How a nanobody meets a peptidase inhibitor I78 protein, one edit at a time

The target is a peptidase inhibitor I78 protein from Alphaproteobacteria, and the sequence here may be one domain of it. The binder is a nanobody, a single antibody domain that usually grips its target with three loops, CDR1, CDR2 and CDR3. Residues in both chains are numbered straight along the sequence shown, not by an antibody scheme.

Target sequence: MRILTLGLMAVPLAACATTPAPDTPADQPPPMAGACNADAAQSHVGSTVSAAIGATIQKESGARSLRWGPPNSAWTMDYREDRVNVRYDDEMKITEITCG

Starting nanobody: QVQLVESGGGVVQAGGSLRLSCAASGSFSYILQWAWYRQAPGNVRRLVAAITTKTGSTNYEDSVRGRFTISRDNAENTVSLQMNSLKPEDTAIYYCNVMYYDSRTGGSDFSWGQGTQVTVSS

Co-folded model of the target and the binder:
Amino acid sequence: MRILTLGLMAVPLAACATTPAPDTPADQPPPMAGACNADAAQSHVGSTVSAAIGATIQKESGARSLRWGPPNSAWTMDYREDRVNVRYDDEMKITEITCG
Amino acid sequence: QVQLVESGGGVVQAGGSLRLSCAASGSFSYILQWAWYRQAPGNVRRLVAAITTKTGSTNYEDSVRGRFTISRDNAENTVSLQMNSLKPEDTAIYYCNVMYYDSRTGGSDFSWGQGTQVTVSS
């Protein structure tokens, strides 16, 4: 004698755990260390400032951001390991490329 | 913080002329440099011409030297590009670019226009 048991075992008691939302760019921590390598971009010292050369310096250094500084001004006190700093002179020539 | 408004683009026959203009407005202490860039379909954006505001020193891409003239008006915060002897190869989106200093941040930055189309027909 065949016993056909229709086991209806589909009671979903567990709400699906929320799928981890992808992190937004604003919520991700920056890389911990070594993101900026100023030595890789030193060939641009002496070049004329431009948006294009700034993009090249940032890419070659691996930095997440770039800031430009006029001659004889202090940088801000907020050291950033992932930022490249590019200083220029009064003739619009790049004089210094550093990280921080 | 800086807005750029470009004008003067359009369609022109080969050998013709166009004059592009760009005006800066918004929050800045002073402008250091103006530039025009262009981007043809399928290519990277490239520098066309630049001018410093202090001395008026200019720099041109070789392919436009002698045909294009960049000029600025420091009193009006404008830059212009006079384009003569236009060729089909000059067809691109032209972007105004400015480097400005902001004393509130103690630093300099670049700003871009949205671009203006230049089309040179044969």

The structures here are computed, and so is every verdict on whether a change raises, lowers or preserves binding; nothing was measured.

The site on the target is mostly nonpolar, with an acidic edge. V49 and S50 lie in a loop that leads into a helix holding A51 and A52. W68, Y88 and M92 sit in strands, P70 is in a loop, and D90 and E91 form the acidic edge. In the starting model, binder residue L32 in CDR1 rests on Y88 and M92, while Q33 hydrogen-bonds to the backbone of V49. From CDR3, M99 touches V49, W68 and Y88, S108 meets Y88, and F110 covers V49, S50, A51 and W68. The framework residue Y37 hydrogen-bonds to the backbone of A51 and A52.

Each mutant below is compared with the parent, meaning the best design so far. An edit is carried forward only if the mutant is predicted to beat the parent.

True or false: L32->D would boost the binder's affinity for the target. False; predicted affinity stays about level, so the parent keeps L32. In the parent, L32 sits against the target's Y88 and M92. D32 still touches both and adds a hydrogen bond to Y88. Elsewhere, K54 gains a salt bridge with D90 and T55 a hydrogen bond to E91, but Q33 loses its bond to the backbone of V49, and Y37 loses those to A51 and A52. These gains and losses may roughly cancel.

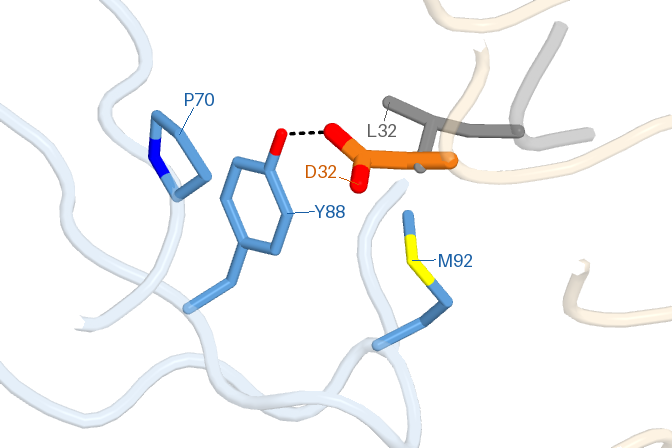
L32->D near target residues P70, Y88 and M92, with the old side chain in gray, the new one in orange and the target's residues in blue. Only one of the repeated predictions is pictured each time, with dashes for its possible hydrogen bonds; a bond that most other predictions lack is treated as absent in the text.

Could you be kind and say whether, after S108->M and D109->R together, the binder attaches to the target better than before? No, it is predicted to attach far less well, and the parent stands. S108 pairs backbone to backbone with W68, and also hydrogen-bonds to Y88 and touches it. D109 has no steady contact. The mutant's model is too uncertain to show what replaces these contacts, and the pair alone cannot say which edit does the harm.

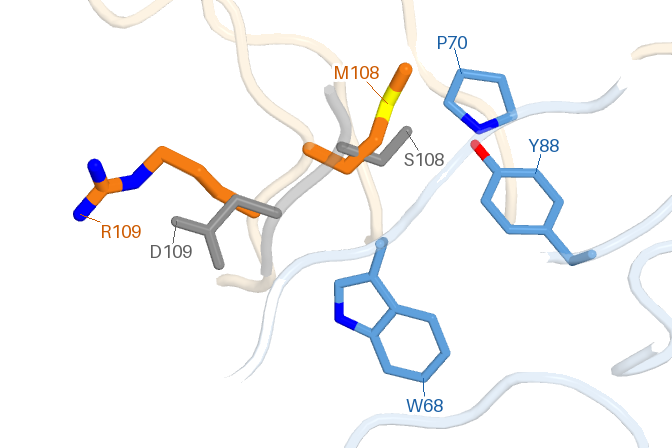
S108->M and D109->R near target residues W68, P70 and Y88.

I would be grateful to learn whether the Q33->R mutant is expected to keep, gain or lose binding to the target. It is likely to lose binding, and by a large margin, so Q33 stays. The parent's Q33 side chain hydrogen-bonds to the backbone of V49. Arginine is longer and charged, and may not fit in glutamine's place, though no reliable pose is available to confirm that.

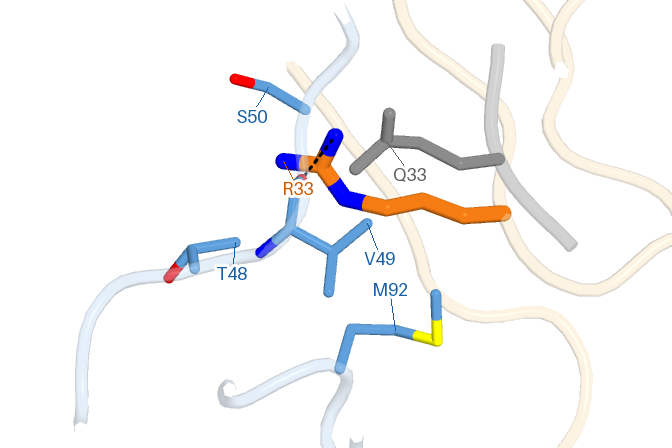
Q33->R near target residues T48, V49, S50 and M92.

True or false: M99->F would boost the binder's affinity for the target. True, affinity is predicted to go up, and F99 joins the parent. M99 already touches V49, W68 and Y88. F99 keeps all three and adds M92, while Y37 loses its packing against A52. A likely reason for the gain is that a flat aromatic ring suits this nonpolar group of residues.

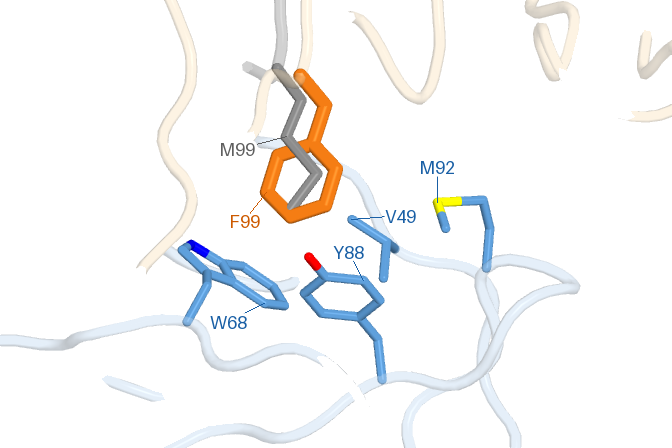
M99->F near target residues V49, W68, Y88 and M92.

Could you be kind and say whether the binder attaches better once L32->F and F99->I are made together? No, the prediction is much weaker binding, and both edits are dropped. In the parent, L32 lies on Y88 and M92, and F99 on V49, W68, Y88 and M92. The mutant has no trustworthy model. Isoleucine is nonpolar but lacks the ring, which may matter; still, the effect of L32->F is not separated from it.

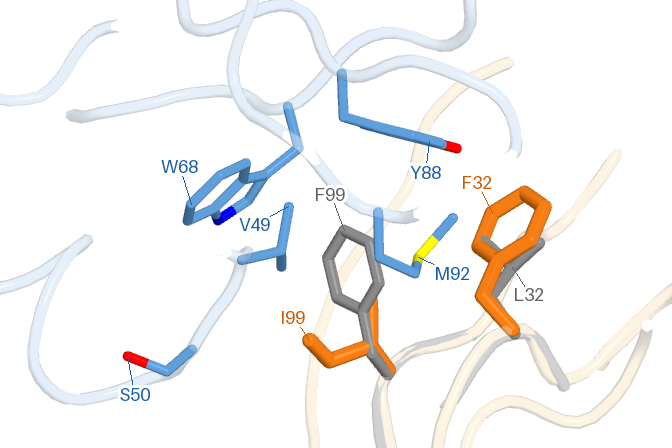
L32->F and F99->I, laid onto the earlier design's pose, near target residues V49, S50, W68, Y88 and M92.

Is the mutant with Y30->R and K54->R expected to keep, gain or lose binding? It is likely to gain binding, so R30 and R54 both enter the parent. Position 30 has no steady contact with the target before or after. At position 54, the parent's lysine has a salt bridge with D90, whereas the new arginine only grazes that residue. The contacts therefore do not explain the gain, and nothing here shows which edit brings it.

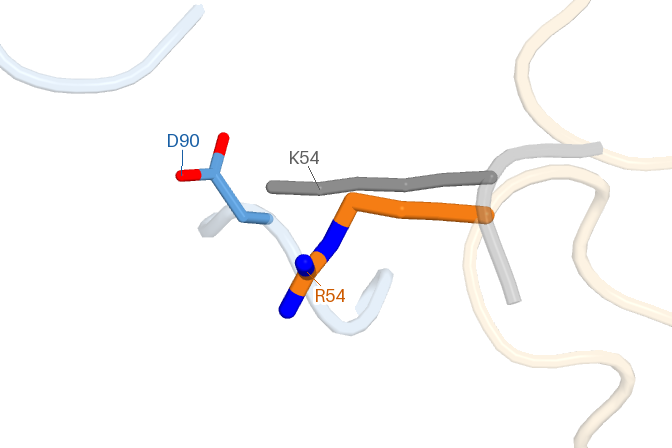
K54->R near target residue D90.

True or false: L32->D combined with F99->Y would boost the binder's affinity for the target. False; predicted affinity goes down sharply, and the parent is unchanged. L32 and F99 share Y88 and M92, and F99 also reaches V49 and W68. L32->D alone was about neutral in the starting design, so F99->Y is a suspect: it adds a polar hydroxyl to a ring in nonpolar surroundings. The pairing could also be at fault, and no dependable pose settles it.

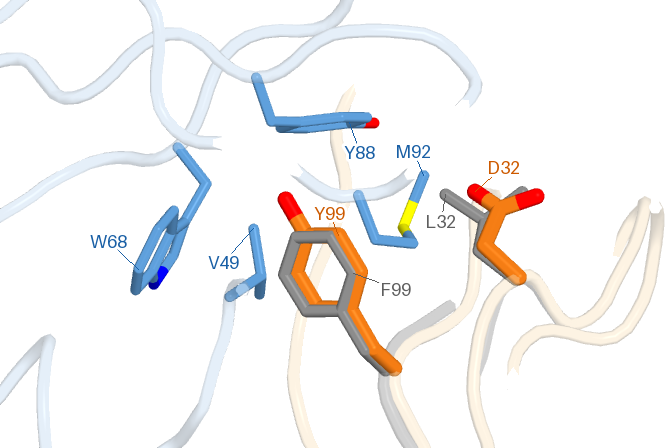
L32->D and F99->Y, laid onto the earlier design's pose, near target residues V49, W68, Y88 and M92.

Could you be kind and say whether the binder attaches better after L32->R and F110->V? No, it is predicted to attach far less well, and neither edit is kept. L32 touches Y88 and M92, while F110 spreads over V49, S50, A51 and W68. Valine is much smaller than phenylalanine and would probably cover less of that surface. The arginine could be harmful too, and the model is too unsure to divide the blame.

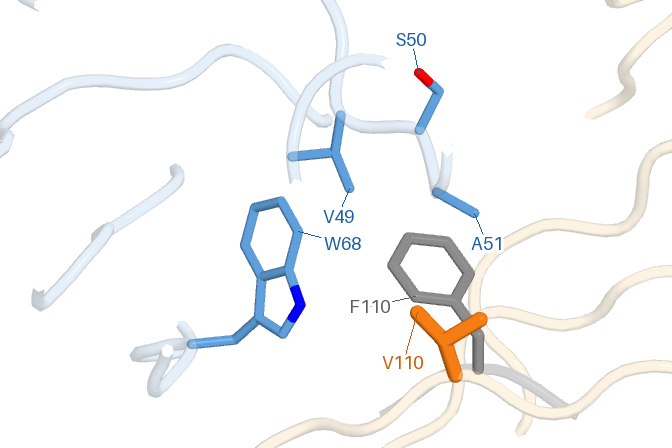
F110->V near target residues V49, S50, A51 and W68.

I would be grateful to learn what R54->L and F110->H are expected to do to binding when made together. They are likely to cost a great deal of it, so the parent holds. R54 makes only slight contact with D90, while F110 covers V49, S50, A51 and W68. Histidine keeps a ring but is smaller and more polar, which may suit this nonpolar patch poorly. The mutant's pose is not reliable, and R54->L may contribute.

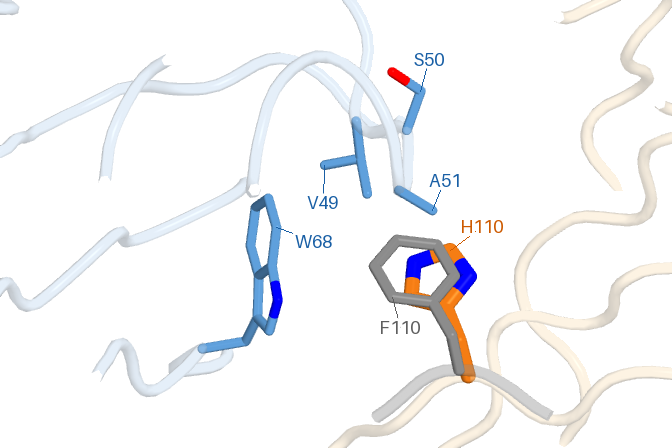
F110->H, laid onto the earlier design's pose, near target residues V49, S50, A51 and W68.

True or false: R54->K with S108->A would boost the binder's affinity for the target. False; predicted affinity goes down, plainly though not as drastically as in some mutants above, and both edits are left out. K54 recovers a salt bridge with D90, and T55 now touches E91. A108 still rests on Y88 but has lost serine's hydrogen bond to it. That loss may outweigh the gains, though the two edits are not tested apart.

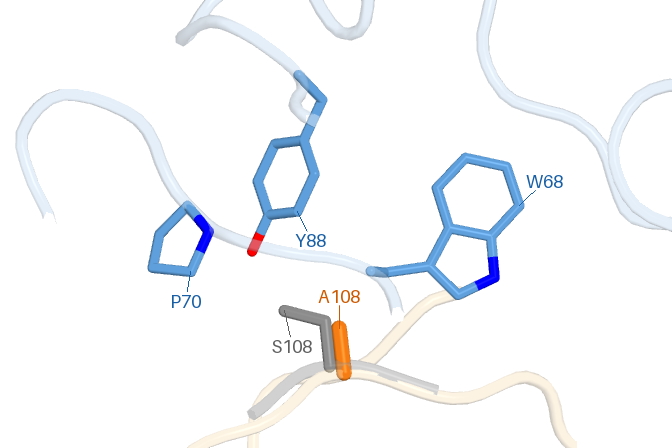
S108->A near target residues W68, P70 and Y88.

Could you be kind and say whether, after S108->M alone, the binder attaches to the target better than before? No, predicted binding falls steeply, and S108 stays. The parent's serine hydrogen-bonds to Y88 and packs against it; M108 touches W68 instead. Y101 also lets go of P70. R54 gains a salt bridge with D90 and S57 a hydrogen bond to E91, yet these do not rescue the mutant. The bulkier, nonpolar side chain probably disturbs a spot that suits a small polar one.

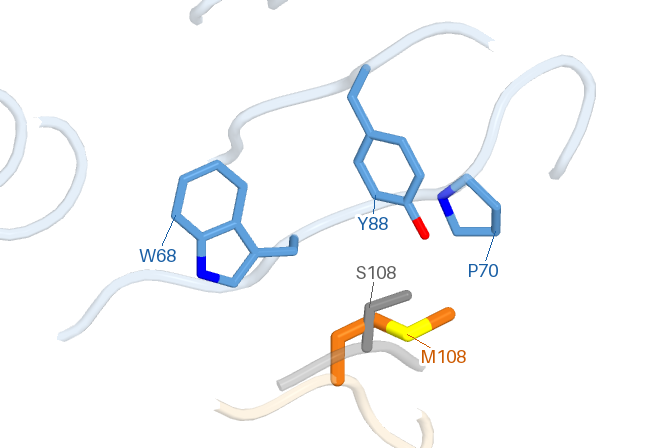
S108->M near target residues W68, P70 and Y88.

Would a mutant carrying F99->Y and S108->M be expected to keep, gain or lose binding? It is likely to lose much of it, and the parent remains. F99 touches V49, W68, Y88 and M92, and S108 bonds to Y88. S108->M is already predicted to be very costly by itself, so this result says little about F99->Y. No clear pose emerges to add detail.

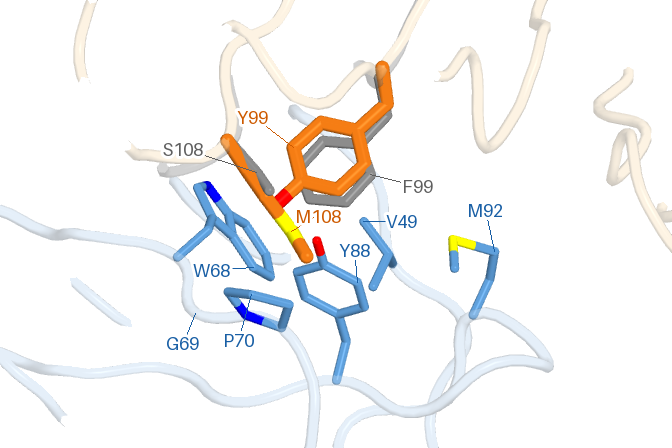
F99->Y and S108->M, laid onto the earlier design's pose, near target residues V49, W68, G69, P70, Y88 and M92.

True or false: F110->S would boost the binder's affinity for the target. False; affinity is predicted to drop heavily, and F110 is retained. Here the edit stands alone, so the loss belongs to position 110. Serine is small and polar, and probably cannot replace the broad nonpolar contact phenylalanine makes with V49, S50, A51 and W68. The mutant's own contacts cannot be read with confidence.

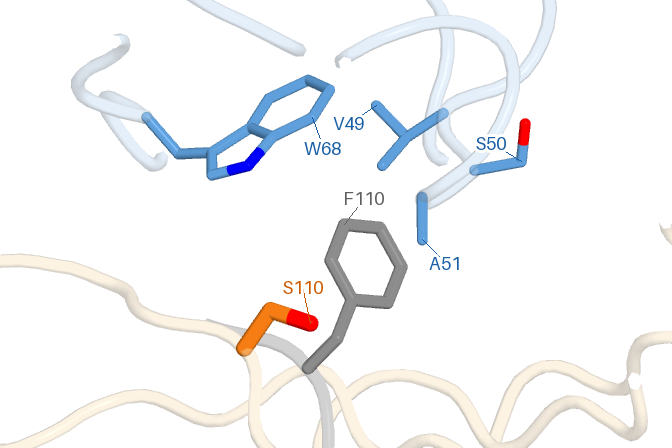
F110->S near target residues V49, S50, A51 and W68.

Could you be kind and say whether S108->L and F110->L together help the binder attach? No, it is expected to attach far less well, and the parent is kept. The edits replace a serine that bonds to Y88 and a phenylalanine that lies over V49, S50, A51 and W68. Leucine is nonpolar, but it has no ring for position 110 and no hydroxyl for position 108. Either lack could matter, and the uncertain model does not choose between them.

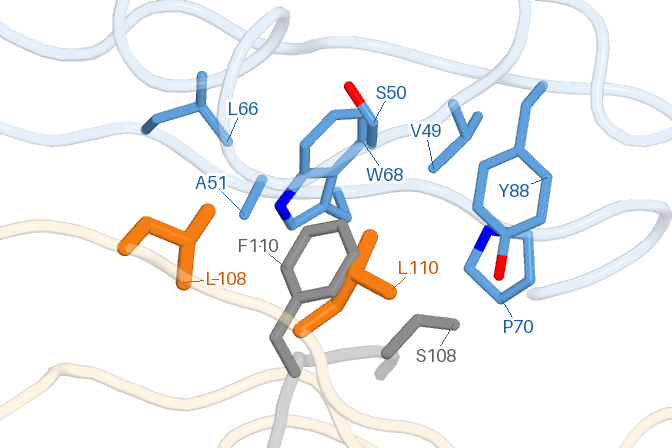
S108->L and F110->L near target residues V49, S50, A51, L66, W68, P70 and Y88.

I would be grateful to learn whether the F99->L mutant is expected to keep, gain or lose binding to the target. It is likely to lose binding, by a large margin, so F99 stays. L99 only skims V49, Y88 and M92 and no longer meets W68. L32 loses Y88 and M92, and S108 loses its packing on Y88, while Y37 gains a hydrogen bond to the backbone of A52. Leucine lacks the aromatic ring, which probably helps hold this cluster together.

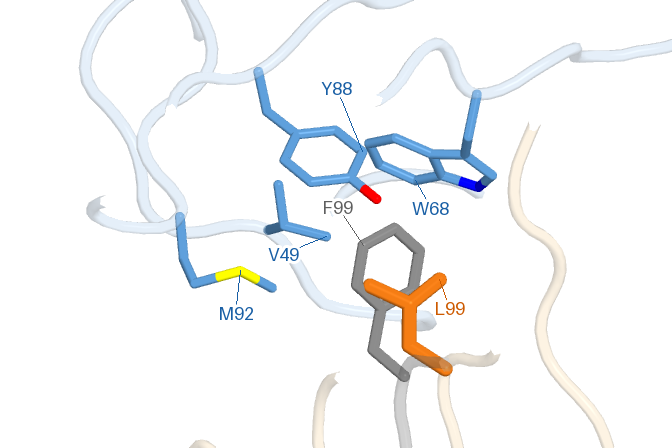
F99->L near target residues V49, W68, Y88 and M92.

True or false: F110->D would boost the binder's affinity for the target. False; predicted affinity falls far, and the parent keeps F110. A negative charge is put where a nonpolar ring met V49, S50, A51 and W68, and such a charge is probably costly in that setting. No firm pose shows where D110 would go.

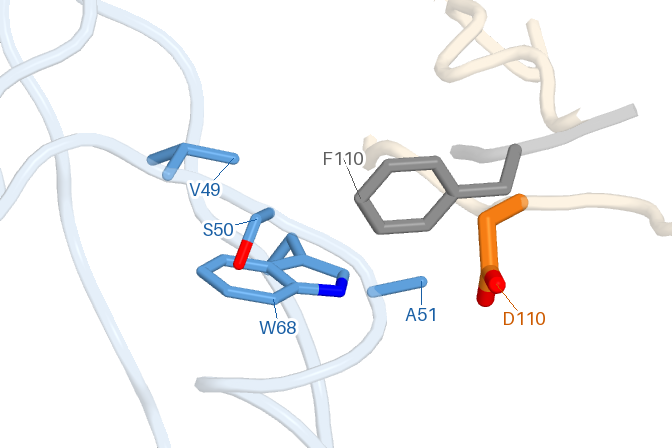
F110->D near target residues V49, S50, A51 and W68.

The best design overall is therefore the starting nanobody with M99->F, Y30->R and K54->R, and its predicted binding is far stronger than the start's.

Final nanobody: QVQLVESGGGVVQAGGSLRLSCAASGSFSRILQWAWYRQAPGNVRRLVAAITTRTGSTNYEDSVRGRFTISRDNAENTVSLQMNSLKPEDTAIYYCNVFYYDSRTGGSDFSWGQGTQVTVSS

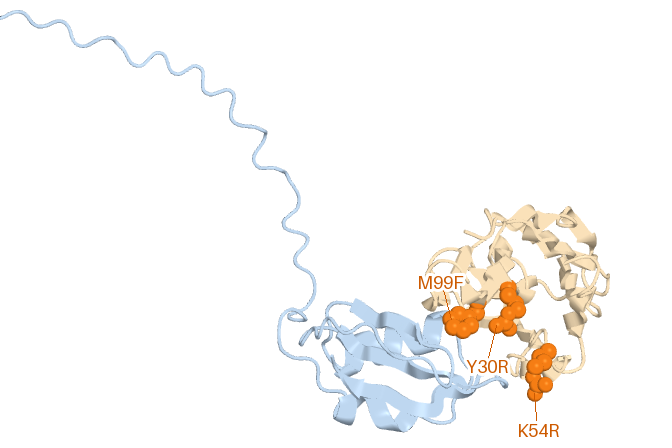
The whole final complex, with the target in pale blue, the binder in pale orange, and the side chains that differ from the start as orange spheres.

What does this target want from a binder? The predictions favor two phenylalanines in CDR3. F110 should cover V49, S50, A51 and W68: serine and aspartate each fail there alone, and valine, histidine and leucine fail alongside other edits. F99 should fill the space between V49, W68, Y88 and M92. Methionine is workable there but weaker, leucine alone is much worse, and isoleucine and tyrosine appear only in losing pairs.

Position 108 favors a small polar serine beside Y88. Methionine alone is very costly; alanine and leucine were tried only in company, so their share is less certain. At position 33, keep the glutamine that bonds to the backbone of V49, and avoid arginine. Position 32 looks more tolerant, since aspartate alone is about neutral, but leucine's contact with Y88 and M92 is a sound default.

Near D90, a positive residue at position 54 is reasonable on charge grounds, yet the evidence is thin: arginine arrived together with Y30->R, and mutants that gained a salt bridge to D90 did not improve. The broader lesson is to protect the aromatic contacts with the nonpolar center first, and not to count on new contacts at the acidic edge to make up for losing them.